# Editing a helical minibinder against a Mycobacteroides abscessus integrase

The target, a tyrosine-type recombinase/integrase from Mycobacteroides abscessus, or possibly one domain of it: MTDEELGRILRVRMWKRTRAMALLATLQGLRVHEIAKVKGEHFDLIARTMIVRGKGNVTKVLPLHPLVVEIAYQMPRKGHWFPSKNGGHVRRESVSHTLGQVFTRAGVQGAGHRLRHWYCTALLEAGVDLRTTQELARHASIQSTQIYTQVKNERRAEGIERLQLPIGRAPIPSLILTDGDAA

The starting minibinder, 69 residues long: DEIERVFKQTLTFLKYSASFFGKAAKIFAKAGGKKMSKDQLESFLYYMSLGKKAFKDFKEKFEELKKLL

The site combined a helical stretch of the target (Val69, Glu70, Tyr73 and Gln74) with loop residues Leu45, Ile46, Arg48 and Arg77. The binder met it with two helices, the first running from Gln9 to Lys23 along the interface and the second from Tyr46 to Asp57.

All structures and binding outcomes here were computed, and none was measured. A script chose the edits, which always refer to binder residues, and each mutant was built from and compared with the best design so far, the incumbent.

## Lys38Tyr/Asp57Met/Lys61Tyr

Lys38Tyr/Asp57Met/Lys61Tyr was predicted to weaken binding sharply, and the mutant could not be placed reliably on the target. Neither lysine had made a lasting contact. Asp57, on the second helix, had hydrogen bonded to the target's Tyr73 and formed a salt bridge with its Arg77. Methionine cannot replace that carboxylate, making it the likeliest culprit, though the new tyrosines may have contributed.

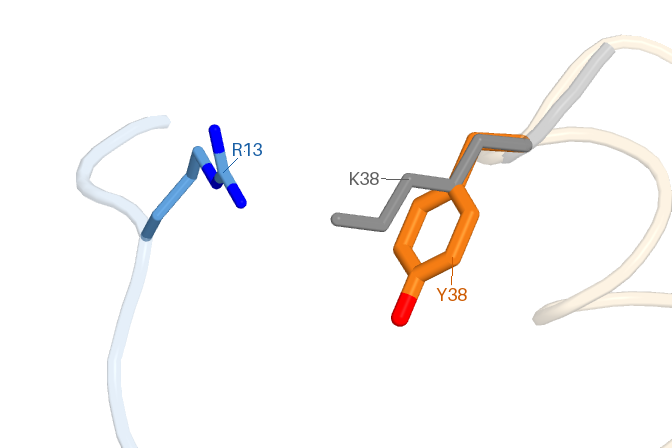
Lys38Tyr near target Arg13, overlaid on the incumbent's pose, with the old side chain gray, the new one orange and target residues blue. These views use one predicted model apiece and draw its polar contacts as dashes; the description keeps to bonds found in a majority of the models.

## Gln9Asp/Tyr16Phe/Asp57Thr

A large loss of predicted binding followed Gln9Asp/Tyr16Phe/Asp57Thr, again without a dependable pose. On the first helix, Gln9 had rested against target Ile46, while Tyr16 lay among the target's Leu45, Arg48, Val69 and Tyr73 and hydrogen bonded to the Leu45 backbone. Phenylalanine lacks the hydroxyl for that bond, and threonine at 57 lacks the charge for a salt bridge. Either loss could have mattered.

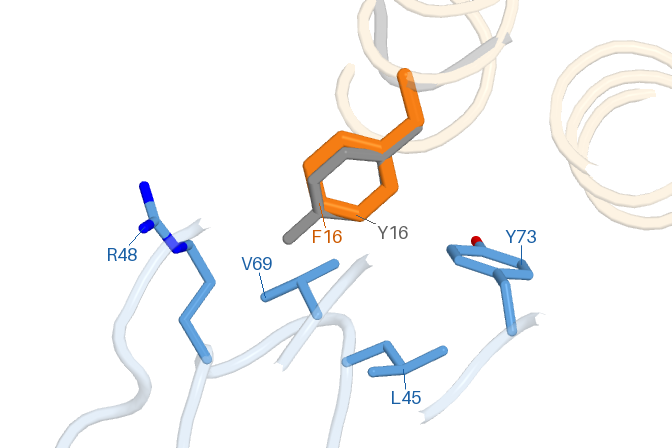
Tyr16Phe overlaid on the incumbent's pose, with target Leu45, Arg48, Val69 and Tyr73.

## Leu50Trp/Lys53Leu

With Leu50Trp/Lys53Leu, binding was predicted to weaken greatly, and no clear docking emerged. Leu50 had sat against the target helix at Glu70, Tyr73 and Gln74, where tryptophan may have been too bulky. Leucine at 53 also could not make the lysine's hydrogen bond to the backbone of target Tyr73.

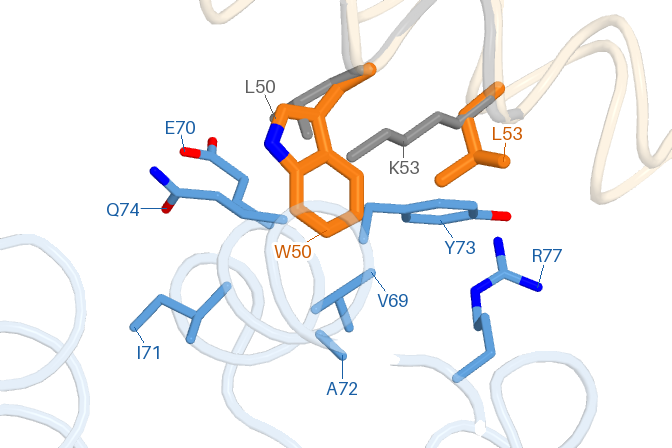
Leu50Trp and Lys53Leu overlaid on the incumbent's pose, beside target Glu70, Tyr73 and Gln74.

## Gln9Glu/Lys15Asn/Lys30Glu

Gln9Glu/Lys15Asn/Lys30Glu was predicted to strengthen binding, and this mutant became the incumbent. Glu9 leaned on target Ile46 as the glutamine had, and the binder's Thr12 now joined it. Positions 15 and 30 made no steady contact before or after. All three edits shifted the binder's charge in the negative direction, which may suit an arginine-rich target, but none could be credited alone.

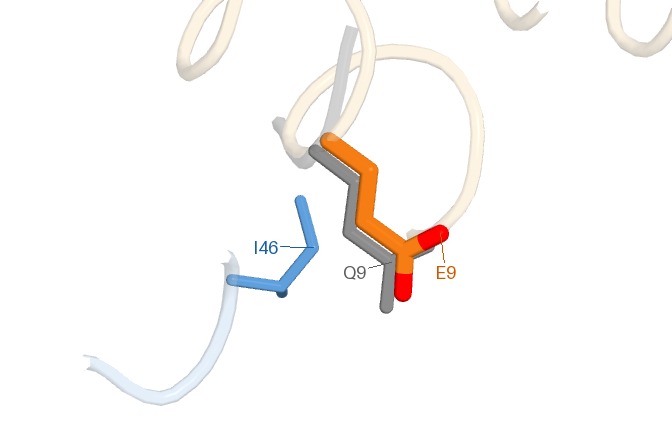
Gln9Glu beside target Ile46.

## Thr12Val/Lys67Ala

Predicted binding strengthened again with Thr12Val/Lys67Ala, and both edits were carried forward. Valine swaps threonine's hydroxyl for a methyl group, a reasonable match for the target's greasy Leu45 and Ile46. Yet Val12 only grazed them, the binder's Tyr16 lost its contact with target Arg48, and position 67 stayed off the interface. The contacts did not explain the gain.

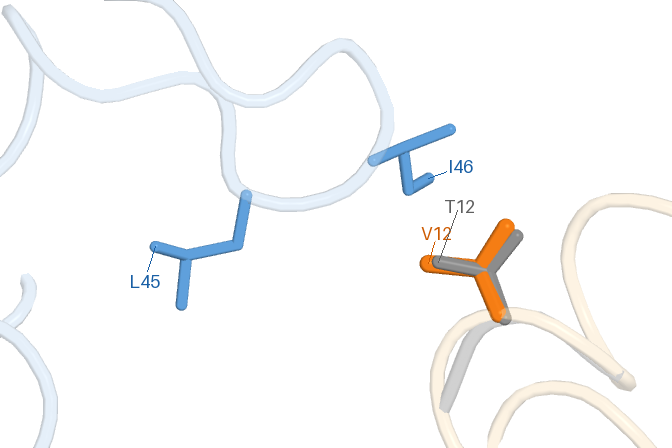
Thr12Val near target Leu45 and Ile46, with the earlier binder laid onto the mutant's pose.

## Val12Tyr/Phe20Leu

Val12Tyr/Phe20Leu was predicted to weaken binding severely and left the pose uncertain. It put a large ring where a small side chain had skimmed the target loop, and removed the ring that had lain against target Glu70 and Tyr73. Crowding at 12 and lost surface at 20 were both plausible causes.

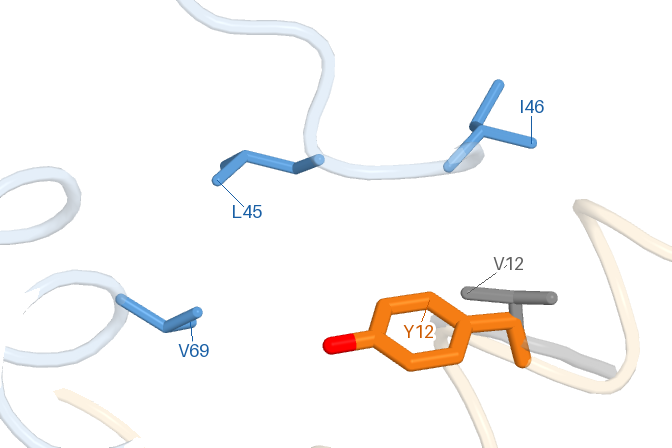
Val12Tyr overlaid on the incumbent's pose, with target Leu45, Ile46 and Val69.

## Tyr46Asp/Ala54Arg

The model predicted much weaker binding for Tyr46Asp/Ala54Arg and found no convincing placement. The binder's Tyr46 had hydrogen bonded to target Glu70 and touched Gln74 and Pro173. Aspartate gave up that reach and would put a negative charge near the glutamate. Ala54 had sat against target Tyr73, probably with little room for arginine.

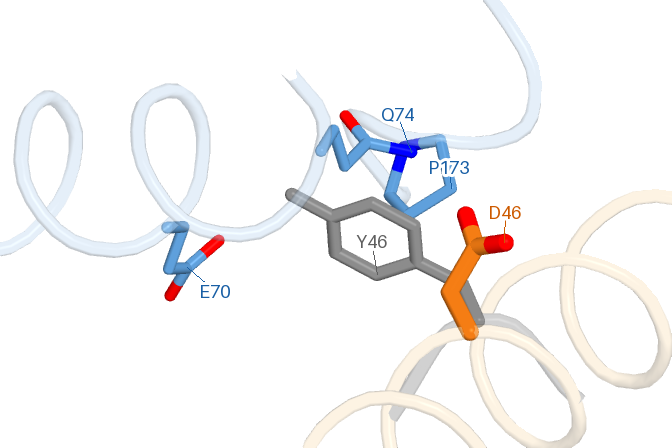
Tyr46Asp overlaid on the incumbent's pose, with target Glu70, Gln74 and Pro173.

## Lys23Arg/Asp39Asn/Tyr47Phe

Lys23Arg/Asp39Asn/Tyr47Phe was predicted to weaken binding, although the mutant still docked. Arg23 preserved the lysine's salt bridge with target Glu70. Phe47 lost the tyrosine's hydrogen bond to that glutamate and only brushed it, while Asn39 dropped the aspartate's contact with target Ser174. These losses may have outweighed a restored contact between binder Tyr16 and target Arg48.

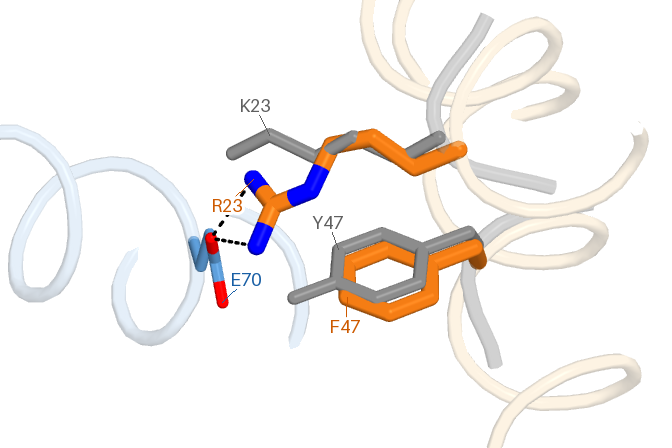
Tyr47Phe and Lys23Arg around target Glu70.

## Phe20Ile/Asp39Ser/Asp57Val

For Phe20Ile/Asp39Ser/Asp57Val, predicted binding weakened steeply and no trustworthy pose remained. The edits replaced the ring facing target Glu70 and Tyr73, the aspartate beside target Ser174, and the carboxylate linking target Tyr73 and Arg77. Isoleucine and valine offer neither a flat face nor a charge, and their branched side chains are less comfortable in helices than leucine or alanine.

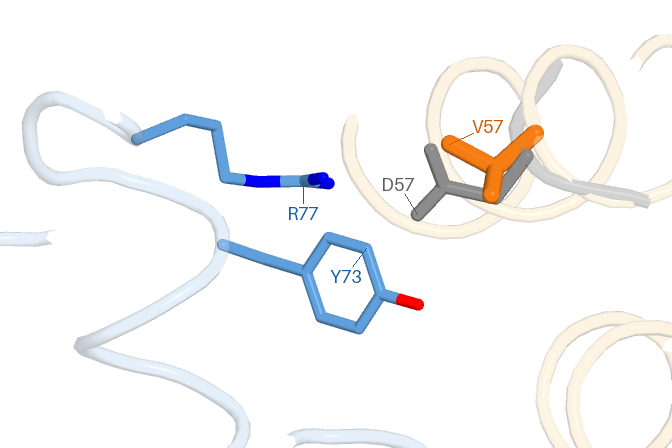
Asp57Val overlaid on the incumbent's pose, with target Tyr73 and Arg77.

## Lys23Tyr/Leu50Lys/Asp57Met

Lys23Tyr/Leu50Lys/Asp57Met was predicted to weaken binding by a wide margin, with the binder's position unresolved. Neither tyrosine at 23 nor methionine at 57 could keep the salt bridges to target Glu70 and Arg77. Lysine at 50 might in principle have paired with Glu70, but it replaced a compact nonpolar contact with that residue and Tyr73.

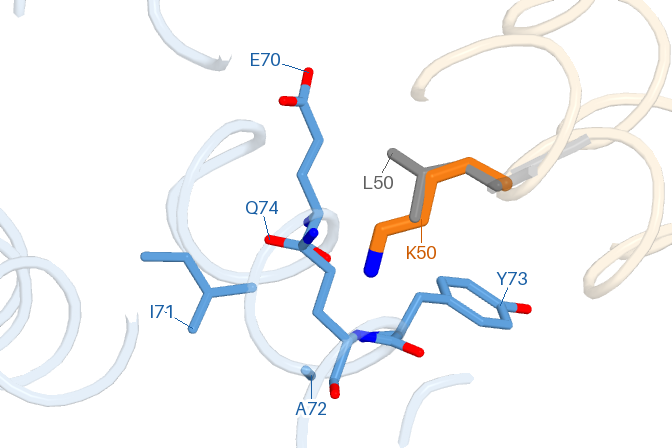
Leu50Lys overlaid on the incumbent's pose, beside target Glu70, Tyr73 and Gln74.

## Phe13Ile/Glu30Arg/Asp39Glu

Binding was predicted to be far weaker with Phe13Ile/Glu30Arg/Asp39Glu. Ile13 still touched target Ile46, Arg30 stayed clear of the target, and Glu39 lost the contact with target Ser174. Elsewhere, binder Asp57 lost its hydrogen bond to target Tyr73 and binder Tyr46 no longer pressed against Glu70, while binder Tyr16 and Leu50 picked up target Arg48 and Gln74, respectively. The smaller side chain at 13 may have let the binder shift, and the charge reversal at 30 may also have hurt.

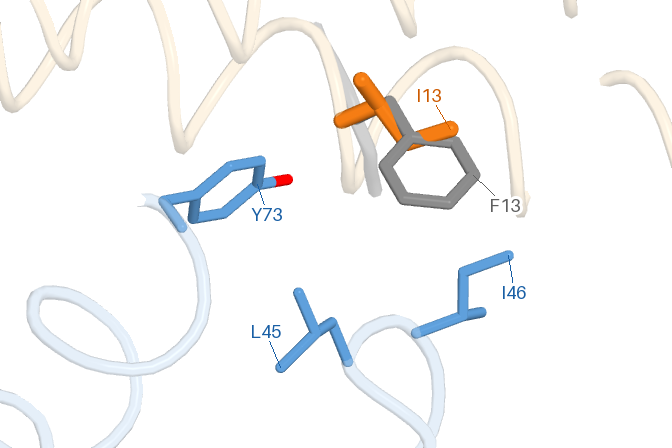
Phe13Ile with target Leu45, Ile46 and Tyr73.

## Glu9Phe/Tyr47Thr

Glu9Phe/Tyr47Thr brought a large predicted weakening of binding. Phe9 lay against target Ile46, as the glutamate had. Thr47, however, no longer reached target Glu70, and the neighboring binder Tyr46 lost both its hydrogen bond and its packing there. One reading is that the ring at 47 helped hold its neighbor in place, though the edit at 9 could have contributed.

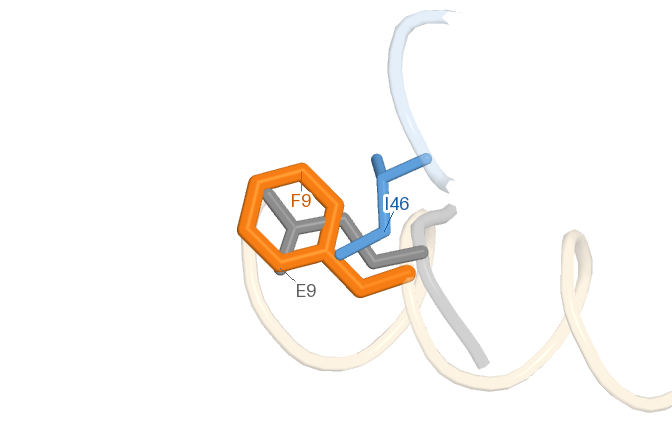
Glu9Phe beside target Ile46.

## Phe20Trp/Ser49Asp

Phe20Trp/Ser49Asp was predicted to strengthen binding, making this mutant the incumbent. Trp20 kept the phenylalanine's contacts with target Glu70 and Tyr73 and extended to Val69, and binder Tyr16 regained target Arg48. The gain came despite lost hydrogen bonds from binder Tyr47 to target Glu70 and from binder Lys53 to the target Tyr73 backbone. Broader coverage by the larger ring was a plausible reason, but Asp49, which like the serine made no steady contact, may have helped through its charge.

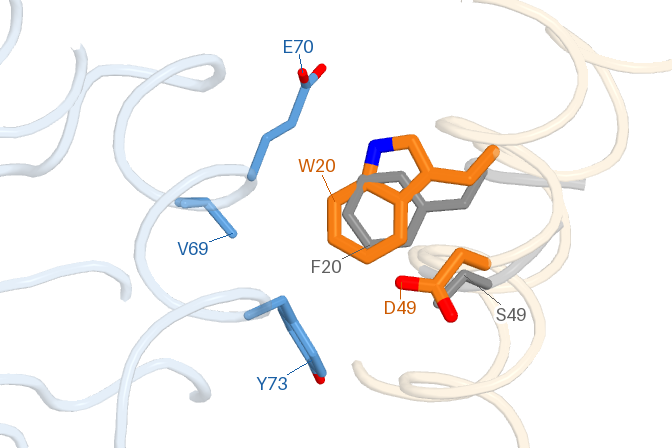
Phe20Trp and Ser49Asp, with target Val69, Glu70 and Tyr73.

## Phe13Tyr/Leu50Tyr

Predicted binding weakened drastically with Phe13Tyr/Leu50Tyr, and the complex had no well-defined pose. The edit at 13 added only a hydroxyl to the ring beside target Ile46. The edit at 50 placed a ring where leucine had fitted against target Glu70. As with the earlier tryptophan, that space may have been too tight.

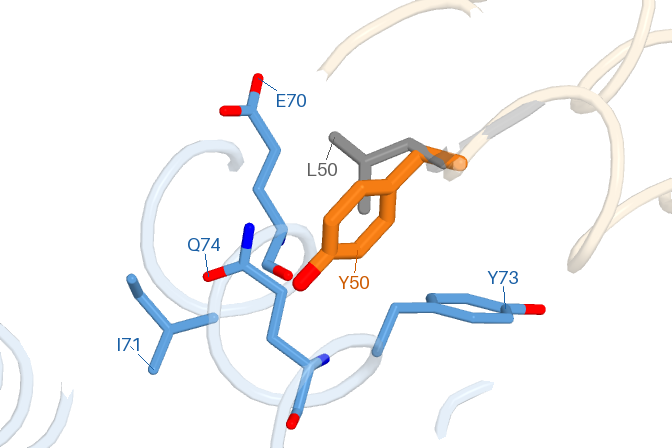
Leu50Tyr overlaid on the incumbent's pose, beside target Glu70, Tyr73 and Gln74.

## Phe13Asn/Tyr46Ile

Phe13Asn/Tyr46Ile was also predicted to weaken binding heavily, with no reliable docking. Small, polar asparagine is a poor partner for the target's Ile46. Isoleucine at binder position 46 could not hydrogen bond to target Glu70 and offered less reach toward Gln74, so both helices probably lost support.

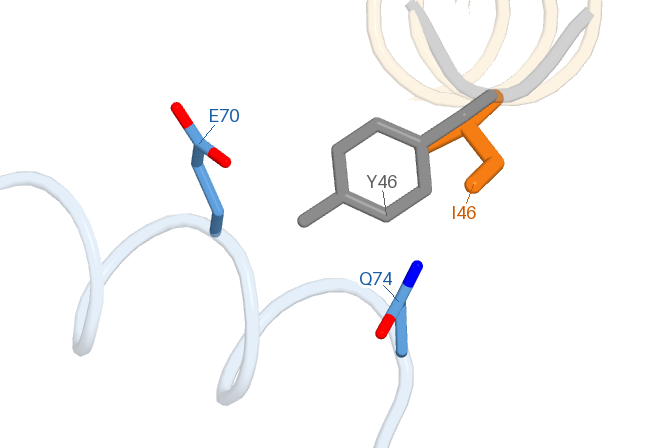
Tyr46Ile overlaid on the incumbent's pose, with target Glu70 and Gln74.

## Trp20Arg/Tyr46Phe/Asp57Thr

The prediction for Trp20Arg/Tyr46Phe/Asp57Thr was much weaker binding and an unsettled pose. The mutant gave up the broad ring over target Val69, Glu70 and Tyr73, the hydroxyl bonded to Glu70, and the charge paired with Arg77. With so much removed together, the cost of each edit remained unknown.

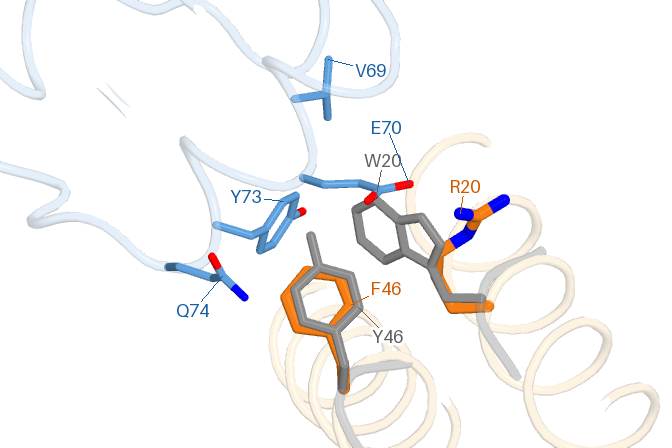
Tyr46Phe and Trp20Arg overlaid on the incumbent's pose, with target Val69, Glu70, Tyr73 and Gln74.

## Phe13Tyr/Tyr16Phe

Phe13Tyr/Tyr16Phe was predicted to weaken binding while keeping a defined pose. Tyr13 held on to target Ile46 and also reached Tyr73. Phe16 retained the tyrosine's packing but lost its hydrogen bonds to the target's Leu45 backbone and Arg48, the likely source of the decline. Because Tyr13 was compatible with docking here, the earlier collapse of Phe13Tyr/Leu50Tyr pointed more toward position 50.

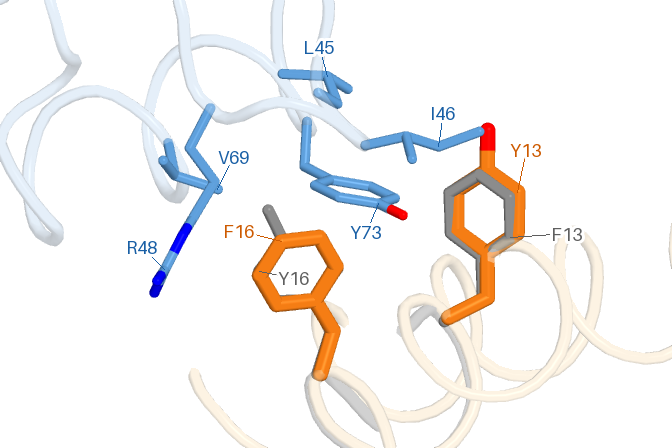
Tyr16Phe and Phe13Tyr, with target Leu45, Ile46, Arg48, Val69 and Tyr73.

## Val12Ile/Tyr46Ser

Val12Ile/Tyr46Ser was predicted to weaken binding greatly. Ile12 touched target Ile46, just as the valine did in the incumbent. Ser46 lost all contact with target Glu70 and only skimmed Gln74, Ile172 and Ser174. Serine has a hydroxyl, but apparently lacked the length to deliver it or the ring to cover the surface.

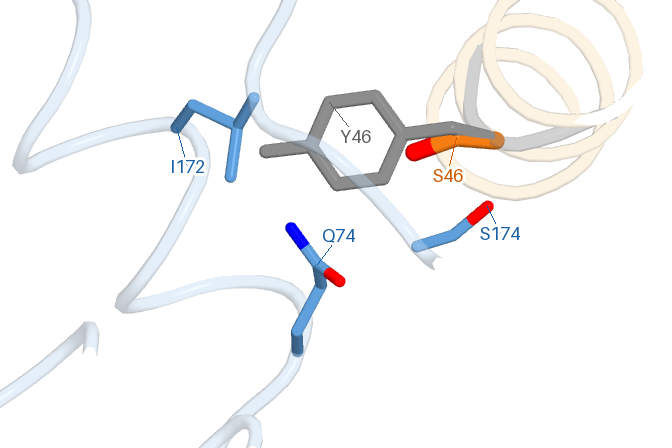
Tyr46Ser near target Gln74, Ile172 and Ser174, with the incumbent laid onto the mutant's pose.

## The final design

The best design was the Phe20Trp/Ser49Asp mutant: DEIERVFKETLVFLNYSASWFGKAAKIFAEAGGKKMSKDQLESFLYYMDLGKKAFKDFKEKFEELKALL

It carried Gln9Glu/Thr12Val/Lys15Asn/Phe20Trp/Lys30Glu/Ser49Asp/Lys67Ala. It was predicted to bind far more strongly than the starting design, and its interface was modelled with confidence.

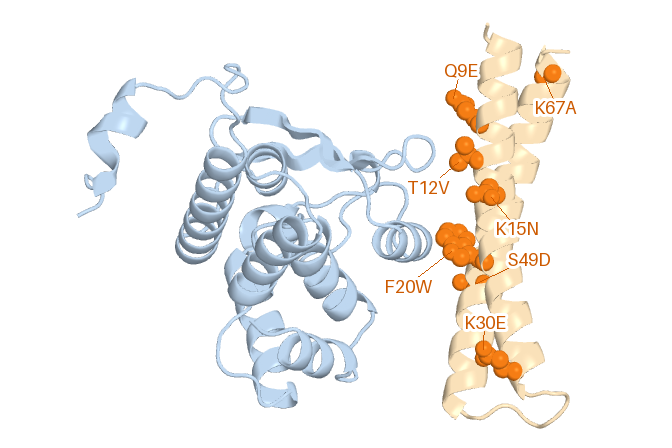
The final complex, with the target pale blue, the binder pale orange and side chains that differ from the start as orange spheres.

## What this target wants from a binder

On the first helix, the predictions favored Glu9, Val12 and Phe13 against the target's Ile46, followed by a tyrosine at 16 that both packed and hydrogen bonded to the target's Leu45 backbone and Arg48. Position 20 did best with a broad aromatic spanning target Val69, Glu70 and Tyr73, and position 23 supplied a positive charge for Glu70.

On the second helix, they favored tyrosine at 46 to reach target Glu70, with Tyr47 retained beside it and a compact leucine at 50. Lys53 and a small Ala54 lay against target Tyr73, and aspartate at 57 linked Tyr73 and Arg77. Every retained mutant also made the binder more negative, partly through positions outside the interface.

The predictions argued against replacing Tyr46 or Asp57, putting rings or lysine at 50, shrinking the aromatics at 13 and 20, and stripping the hydroxyl from Tyr16. Since every mutant combined edits, these preferences are inferences from recurring patterns, and no single edit was isolated.